The binder covers a mostly helical surface of the regulatory protein RecX from Bacteroidota, where a patch of nonpolar side chains lies among several glutamates, one of them at the very end of the chain shown.

Target sequence: MILQKPFPGKEIALQKLQRYCAFQERCHQEVRQKLYELSVYGDLQEEIVAELISENFLNEERFARTYARGKFRTRSWGRIRIQQELKQRKVSEYCIRKGMEEIEEEEYLKALQKIIAKKQAELAGEEEFAARQKTAQYAMRKGFESELIWAILRE

The binder is a nanobody (VHH), starting from: QVQLVESGGALVQPGGSLRLSCAASGFTISGSLMRWYRQAPGKEREWVAGINFVGGITKYEDSVKGRFTISRDDARNTVYLQMNSLKPEDTAVYYCAKLSVSSSGTTKRYWGQGTQVTVSS

Here is the predicted structure of the unmutated complex.
Amino acid sequence: MILQKPFPGKEIALQKLQRYCAFQERCHQEVRQKLYELSVYGDLQEEIVAELISENFLNEERFARTYARGKFRTRSWGRIRIQQELKQRKVSEYCIRKGMEEIEEEEYLKALQKIIAKKQAELAGEEEFAARQKTAQYAMRKGFESELIWAILRE
Amino acid sequence: QVQLVESGGALVQPGGSLRLSCAASGFTISGSLMRWYRQAPGKEREWVAGINFVGGITKYEDSVKGRFTISRDDARNTVYLQMNSLKPEDTAVYYCAKLSVSSSGTTKRYWGQGTQVTVSS
């Protein structure tokens, strides 16, 4: 159940959403949810979203790029997990592809190798097959491609 | 673009040594995953050795451990495979490879043309 506030009027709702978007990049889903919490629905919701877009407060491609770069750099997430999270946020396939451009291949491979090396070091006392299986599972949960993980582990 | 050129393959007697070179262009090997593979007549291409850029960690297929050494020279952008105590079983075309991933997440290997190693009496 979502708590709602009384409708504050169009001008105030727009100003609140402008601040909301300025604080952090937002996707359309977040903006629409915030408007719903302010009792803004229907045609008025669409009008405010359109104005946020026209004034460049809301940009789905910019959100996708910022999200992908941020999650990769700060949480060491792989592409699969980042794409899943963006899809859950209703980001278009086009904008997801644009967001993935922020992750360069050399950085991606380096990050994955560091994750694998660190996890294998933590498991140094374990049997080799078990340690490799646990390492692969860990890297896959981070969102890295299974084929790539196993190429690094086996070769 | 990405280009790998192997050299150093030769005919050698059992127990002999060879050093293979893989000159890379279009990318830097210090930031890459470099591998050696080989393909004997009638067999599938198989992994032999690898060098990772983090920590310079090297790995070897069991049958070549202690005999083969992978290394790199970042200044020359070149990967090497030192092969000692060669056996007839080591006869193959040796390929250098760069392991990469596309933006779509597909794992890909870039191959050189290969260099022939023949170990025979």
């Amino acid at each position: 159940m979502i708590l709602q506030k009384p409708f504050p009027g169009k001008e105030i709702a727009l100003q609140k959403l402008q601040r909301y978007c300025a604080f952090q990049e937002r996707c359309h889903q977040e903006v629409r949810q915030k408007l719903y919490e302010l009792s803004v629905y229907g045609d008025l919701q669409e009008e405010i979203v359109a104005e946020l877009i026209s004034e460049n407060f809301l940009n789905e491609e910019r959100f996708a790029r910022t999200y992908a770069r941020g999650k990769f750099r700060t949480r060491s997430w792989g592409r699969i997990r980042i794409q899943q999270e963006l899809k859950q946020r209703k980001v278009s396939e086009y904008c997801i592809r644009k967001g993935m451009e922020e992750i360069e291949e050399e950085e991606y491979l380096k990050a994955l190798q560091k994750i694998i090396a660190k996890k294998q070091a933590e498991l140094a006392g374990e049997e080799e097959f078990a340690a490799r299986q646990k390492t692969a599972q860990y890297a896959m949960r981070k969102g890295f491609e299974s084929e790539l993980i196993w190429a690094i582990l086996r070769e | 673009q990405v280009q790998l050129v192997e050299s150093g393959g030769a005919l050698v007697q059992p127990g002999g040594s060879l050093r293979l070179s893989c000159a890379a262009s279009g990318f830097t090997i210090s930031g890459s995953l470099m591998r050696w593979y080989r393909q004997a007549p009638g067999k599938e291409r198989e992994w032999v050795a690898g060098i990772n850029f983090v920590g310079g960690i090297t790995k070897y297929e069991d049958s070549v451990k202690g005999r083969f050494t992978i290394s790199r020279d970042d200044a020359r952008n070149t990967v090497y495979l030192q092969m000692n105590s060669l056996k007839p079983e080591d006869t193959a075309v040796y390929y250098c490879a760069k392991l990469s991933v596309s933006s779509s997440g597909t794992t890909k290997r870039y191959w050189g043309q290969g260099t022939q190693v023949t170990v025979s009496s």

Numbering is sequential along each chain and follows no antibody scheme. All structures and changes in binding here are computed predictions, with nothing measured at the bench.

At the start, the binder's L33, F53, L99 and V101 cover target L109, L148, A151 and I152. Binder K98 and S100 meet target E105, while binder R35, Y37, W47, K59 and R109 surround the target's terminal E155. Each mutant is built on and compared with the working design, the best so far, and every swap is in the binder.

## Mutant 1: T107→V

The CDR3 swap T107→V is computed to be favorable and enters the working design. Threonine rests against target E147 and hydrogen-bonds to the backbone of L148. Valine lies against both, while its own backbone hydrogen-bonds to E147. A methyl in place of the hydroxyl probably suits the neighboring leucine better.

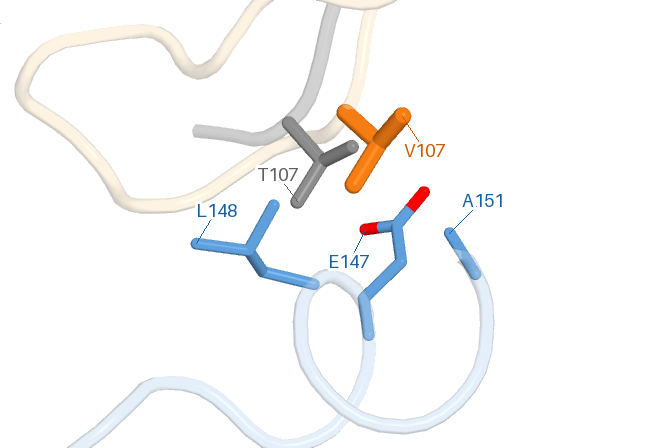
T107→V beside target E147, L148 and A151, with the old side chain gray, the new one orange and target residues blue. These views use one predicted model apiece and draw its polar contacts as dashes; the text goes by what most predictions agree on, which may be fewer bonds.

## Mutant 2: N52→F

In CDR2, N52→F is computed to be favorable and is kept. Asparagine touches only target Q113, whereas phenylalanine also reaches I152, plausibly covering more of the nonpolar patch. Other contacts shift too: binder L99 gains target A151 and binder V101 gains target E105 and L109, while binder F53 and V107 each lose a backbone hydrogen bond.

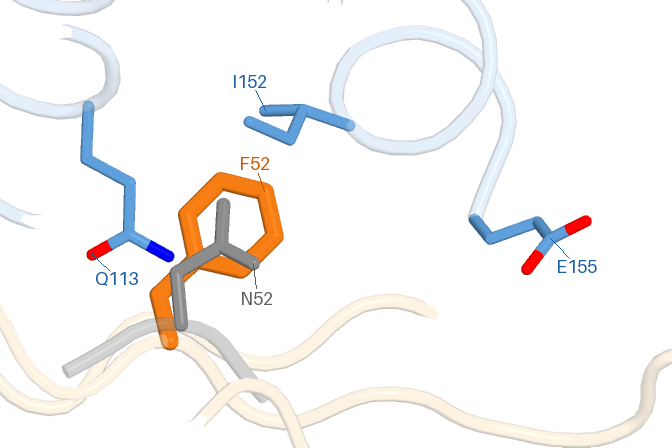
N52→F with target Q113, I152 and E155.

## Mutant 3: S103→E and G105→Y

Together, the CDR3 swaps S103→E and G105→Y are computed to be strongly unfavorable, and neither is kept. Serine touches target M100 and makes a backbone hydrogen bond to R79, but glutamate finds no lasting partner. Tyrosine reaches target R79, Q83 and E145, where glycine only grazes E145. Binder L99 and V101 lose contacts, suggesting a displaced loop, though either swap could be responsible.

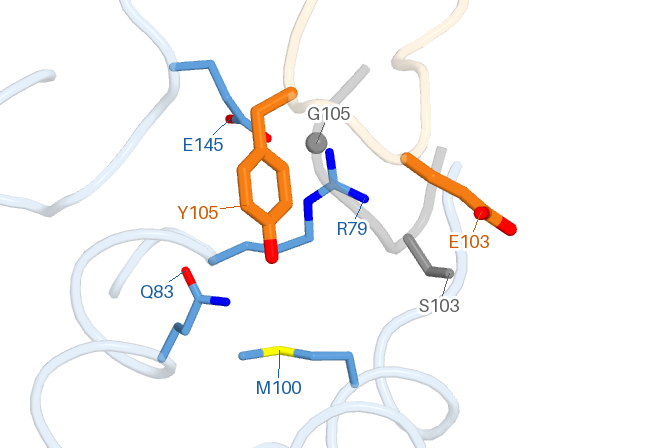
S103→E and G105→Y with target R79, Q83, M100 and E145.

## Mutant 4: R35→N and V101→R

Pairing R35→N in CDR1 with V101→R in CDR3 is computed to be strongly unfavorable, so the working design stands. The mutant has no reliably predicted placement, leaving only the old contacts as clues. R35 hydrogen-bonds to the backbone of target E155, and binder V101 sits against target L109 and L148. Asparagine may be too short, or arginine too large and charged for the leucines.

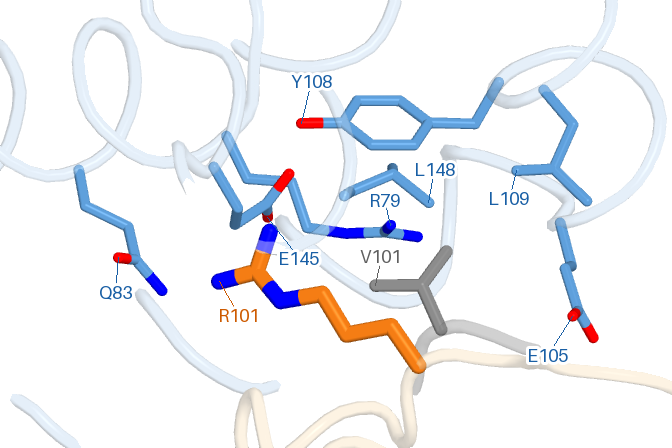
V101→R laid onto the earlier design's pose, with target residues including E105, Y108, L109 and L148.

## Mutant 5: F53→W

F53→W in CDR2 is computed to be unfavorable, and phenylalanine stays. The smaller ring lies across target L109 and K110. Tryptophan keeps K110 and adds K114 and a backbone hydrogen bond to Q113, but leaves L109. Binder V101 also loses target L109 and E105, so the new contacts seem to come at the expense of more useful ones.

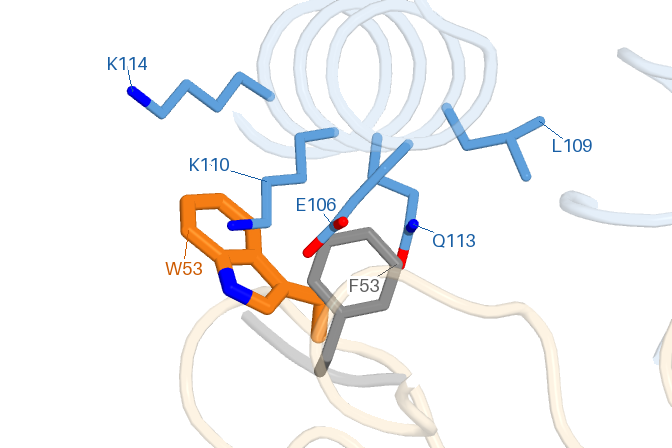
F53→W with target E106, L109, K110, Q113 and K114.

## Mutant 6: S100→D

The CDR3 swap S100→D is computed to be highly unfavorable and is dropped. Serine hydrogen-bonds to target E105, and with aspartate the prediction settles on no dependable pose. The likely cause is that a hydrogen-bond donor gives way to a negative charge facing another.

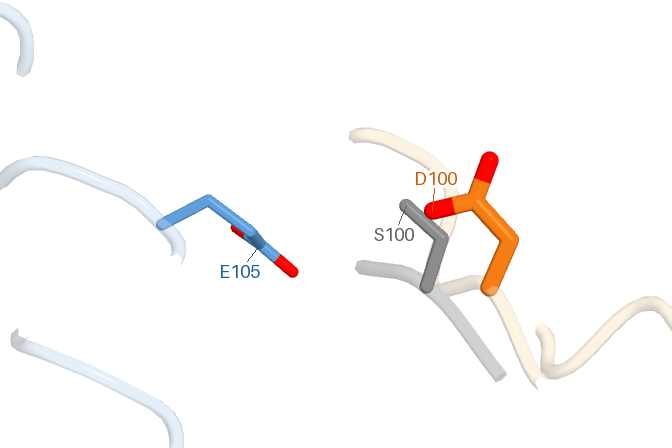
S100→D with target E105.

## Mutant 7: R35→K and R109→K

R35→K in CDR1 and R109→K in CDR3 are jointly computed to be unfavorable, so both arginines remain. Each lysine forms a salt bridge with target E155, but the hydrogen bond from position 35 moves from the backbone of E155 to that of A151, and binder L33 loses target L109. Charge alone seems insufficient: arginine's broader hydrogen-bonding group may matter at one or both positions.

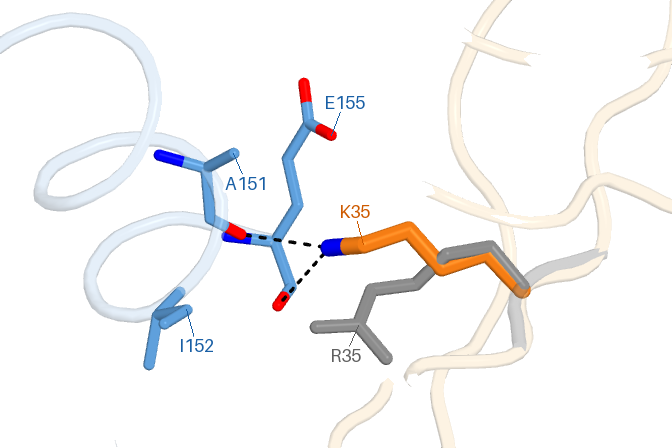
R35→K with target A151, I152 and E155.

## Mutant 8: S32→A and S103→P

With S32→A in CDR1 and S103→P in CDR3, the change is computed to be favorable, and both are carried forward. Position 32 has no consistent target contact in either form. Proline gives up serine's backbone hydrogen bond to target R79, keeps M100 and adds E101. Its ring may steady the loop against that helix, although its effect cannot be separated from the alanine's.

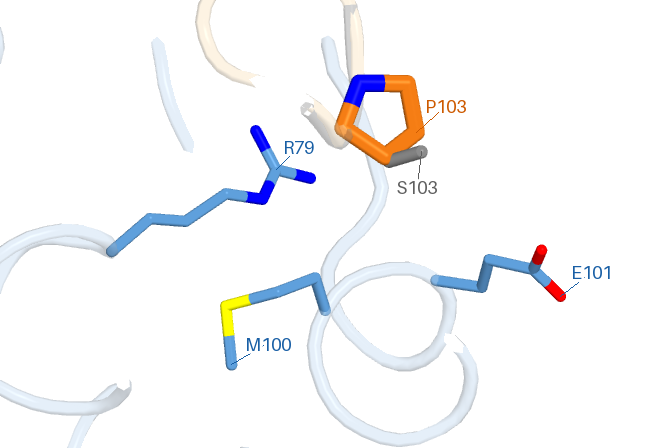
S103→P with target R79, M100 and E101.

## Mutant 9: R109→S

On its own, R109→S in CDR3 is computed to be strongly unfavorable and is set aside. Arginine forms a salt bridge with target E155, which short, neutral serine cannot supply, and the binding pose becomes uncertain. This suggests that the interface depends on a long, positive side chain here.

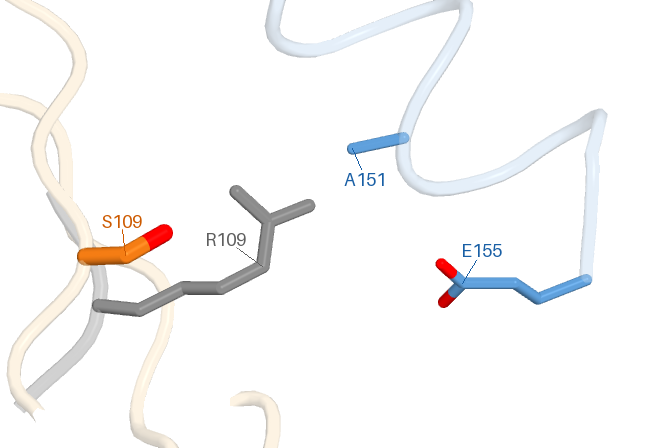
R109→S with target A151 and E155.

## Mutant 10: L33→S

In CDR1, L33→S is computed to be unfavorable by a wide margin, and leucine stays. It spans target L109 and I152, joining two parts of the nonpolar patch. The serine mutant cannot be placed with confidence, probably because a small polar group leaves that patch poorly covered.

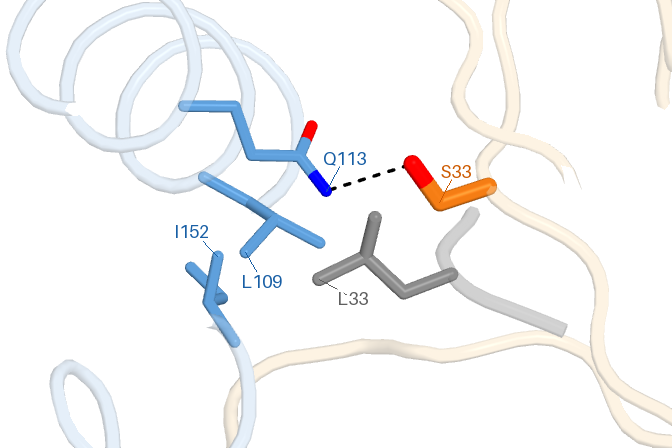
L33→S with target L109, Q113 and I152.

## Mutant 11: L99→R and P103→T

The CDR3 pair L99→R and P103→T is computed to be highly unfavorable and is discarded. Leucine rests on target A151 and proline on M100 and E101, but no trustworthy pose emerges for their replacements. Arginine may crowd a nonpolar contact, or threonine may loosen the loop.

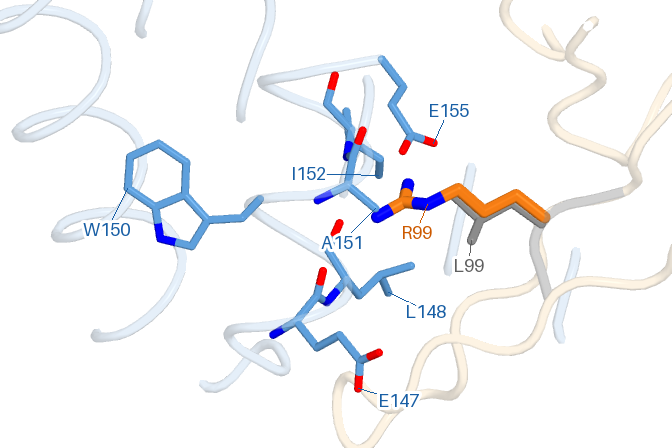
L99→R laid onto the earlier design's pose, with target residues including L148, A151, I152 and E155.

## Mutant 12: V101→L and V107→K

Combining V101→L and V107→K in CDR3 is computed to be strongly unfavorable, so both valines stay. The first nestles against target Y108, L109 and L148, and the second against E147 and L148. With the mutant's placement unresolved, leucine's extra bulk and lysine's length and charge are both possible causes. Putting a positive residue near target E147 is evidently no guarantee of a gain.

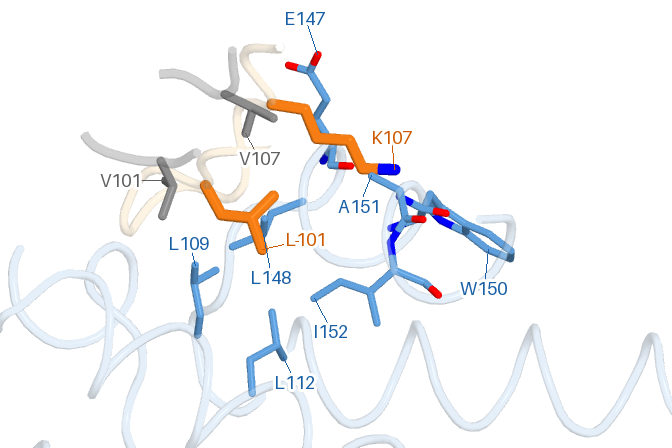
V101→L and V107→K laid onto the earlier design's pose, with target residues including L109, E147 and L148.

## Mutant 13: S102→D

S102→D in CDR3 is computed to be very unfavorable and is not kept. Serine only brushes target R79 in this comparison, yet aspartate leaves the complex without a reliable pose. So light a contact does not explain so large an effect.

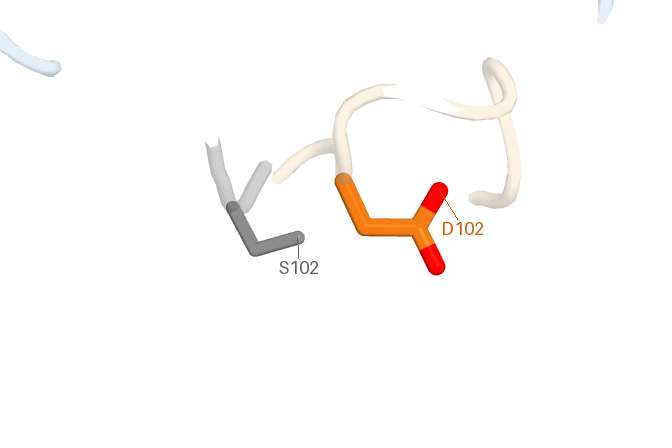
S102→D laid onto the earlier design's pose, with no target residue close enough to draw.

## Mutant 14: I29→V and K108→F

I29→V in CDR1 plus K108→F in CDR3 is computed to be favorable, and both join the working design. Neither position holds a target contact before or after, though binder F52 now touches target E155. An indirect effect on loop shape is possible, but the contacts do not show how the gain arises or which swap supplies it.

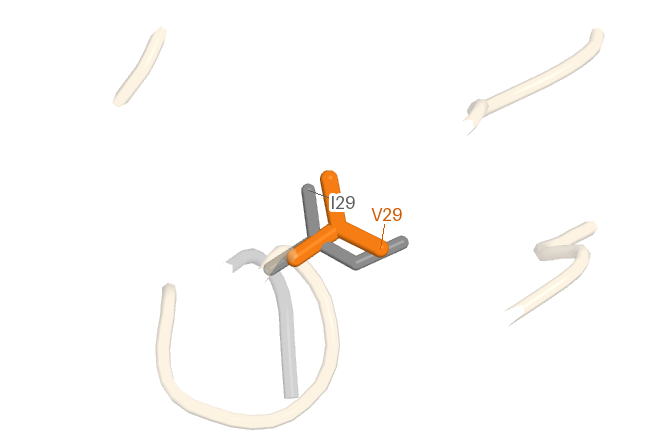
I29→V, with no target residue close enough to draw.

## Mutant 15: L33→D and P103→L

L33→D in CDR1 with P103→L in CDR3 is computed to be strongly unfavorable, leaving the working design unchanged. Aspartate trades packing against target L109 and I152 for a hydrogen bond to Q113. The new leucine loses proline's hold on target M100 and E101 and merely skims R79. Binder F52, F53 and K59 also shed contacts. The result fits the earlier cost of a polar residue at position 33, though both swaps may contribute.

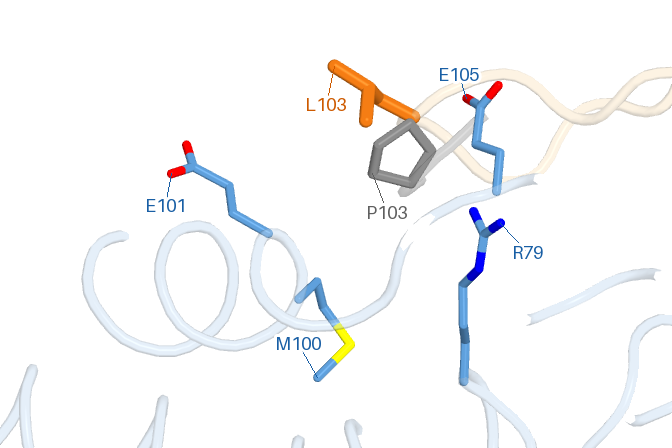
P103→L with target R79, M100, E101 and E105.

## Mutant 16: L99→D and R109→K

In CDR3, L99→D and R109→K together are computed to be highly unfavorable, and neither is retained. Lysine preserves the salt bridge to target E155. Aspartate loses leucine's contact with target A151 and brings a negative charge close to E155, while binder Y37, S102 and P103 each lose a contact. Repulsion is a plausible cause, but the lysine may share the cost.

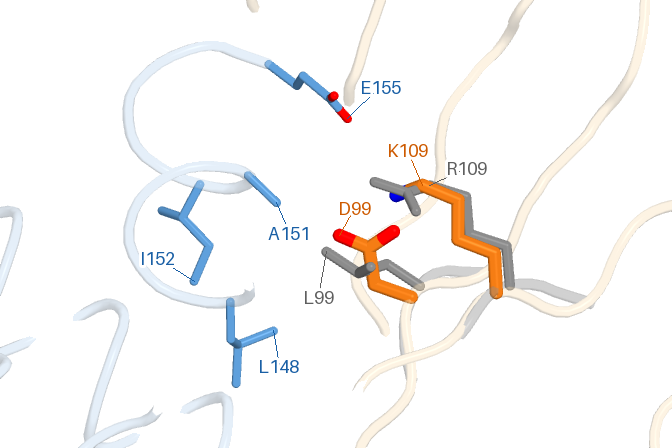
L99→D and R109→K with target L148, A151, I152 and E155.

## The final working design

The best of the series is mutant 14, which carries I29→V, S32→A, N52→F, S103→P, T107→V and K108→F. It is computed to be far more favorable than the start, and its interface is confidently predicted.

Final sequence: QVQLVESGGALVQPGGSLRLSCAASGFTVSGALMRWYRQAPGKEREWVAGIFFVGGITKYEDSVKGRFTISRDDARNTVYLQMNSLKPEDTAVYYCAKLSVSPSGTVFRYWGQGTQVTVSS

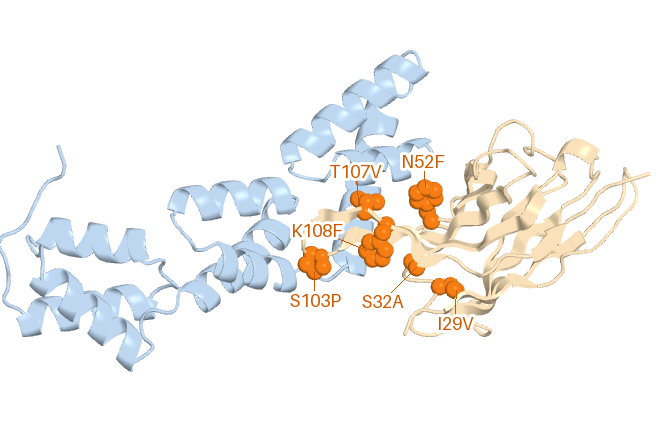
The whole final complex, with the target pale blue, the binder pale orange and side chains that differ from the start as orange spheres.

## What this surface wants

Around target E155, the predictions favor arginines at binder positions 35 and 109, alongside Y37, W47 and K59, which are not varied here. At target E105, they favor the neutral hydrogen-bond donor of binder S100, accompanied by a salt bridge from K98 and a backbone hydrogen bond from V101.

Over the target's L109, L148, A151 and I152, they favor nonpolar binder side chains of fitting size: leucine at 33 and 99, phenylalanine at 52 and 53, and valine at 101 and 107. Single swaps support the choices at 33, 52, 53 and 107. Those at 99 and 101, like proline at 103 against target M100 and E101, rest on paired swaps.

In the binder, the predictions argue against aspartate at 100 or 102, polar residues at 33, tryptophan at 53 and loss of the positive charge at 109. Less directly, they also disfavor charged residues at 99, 101, 103 and 107, and replacing both arginines beside target E155 with lysine.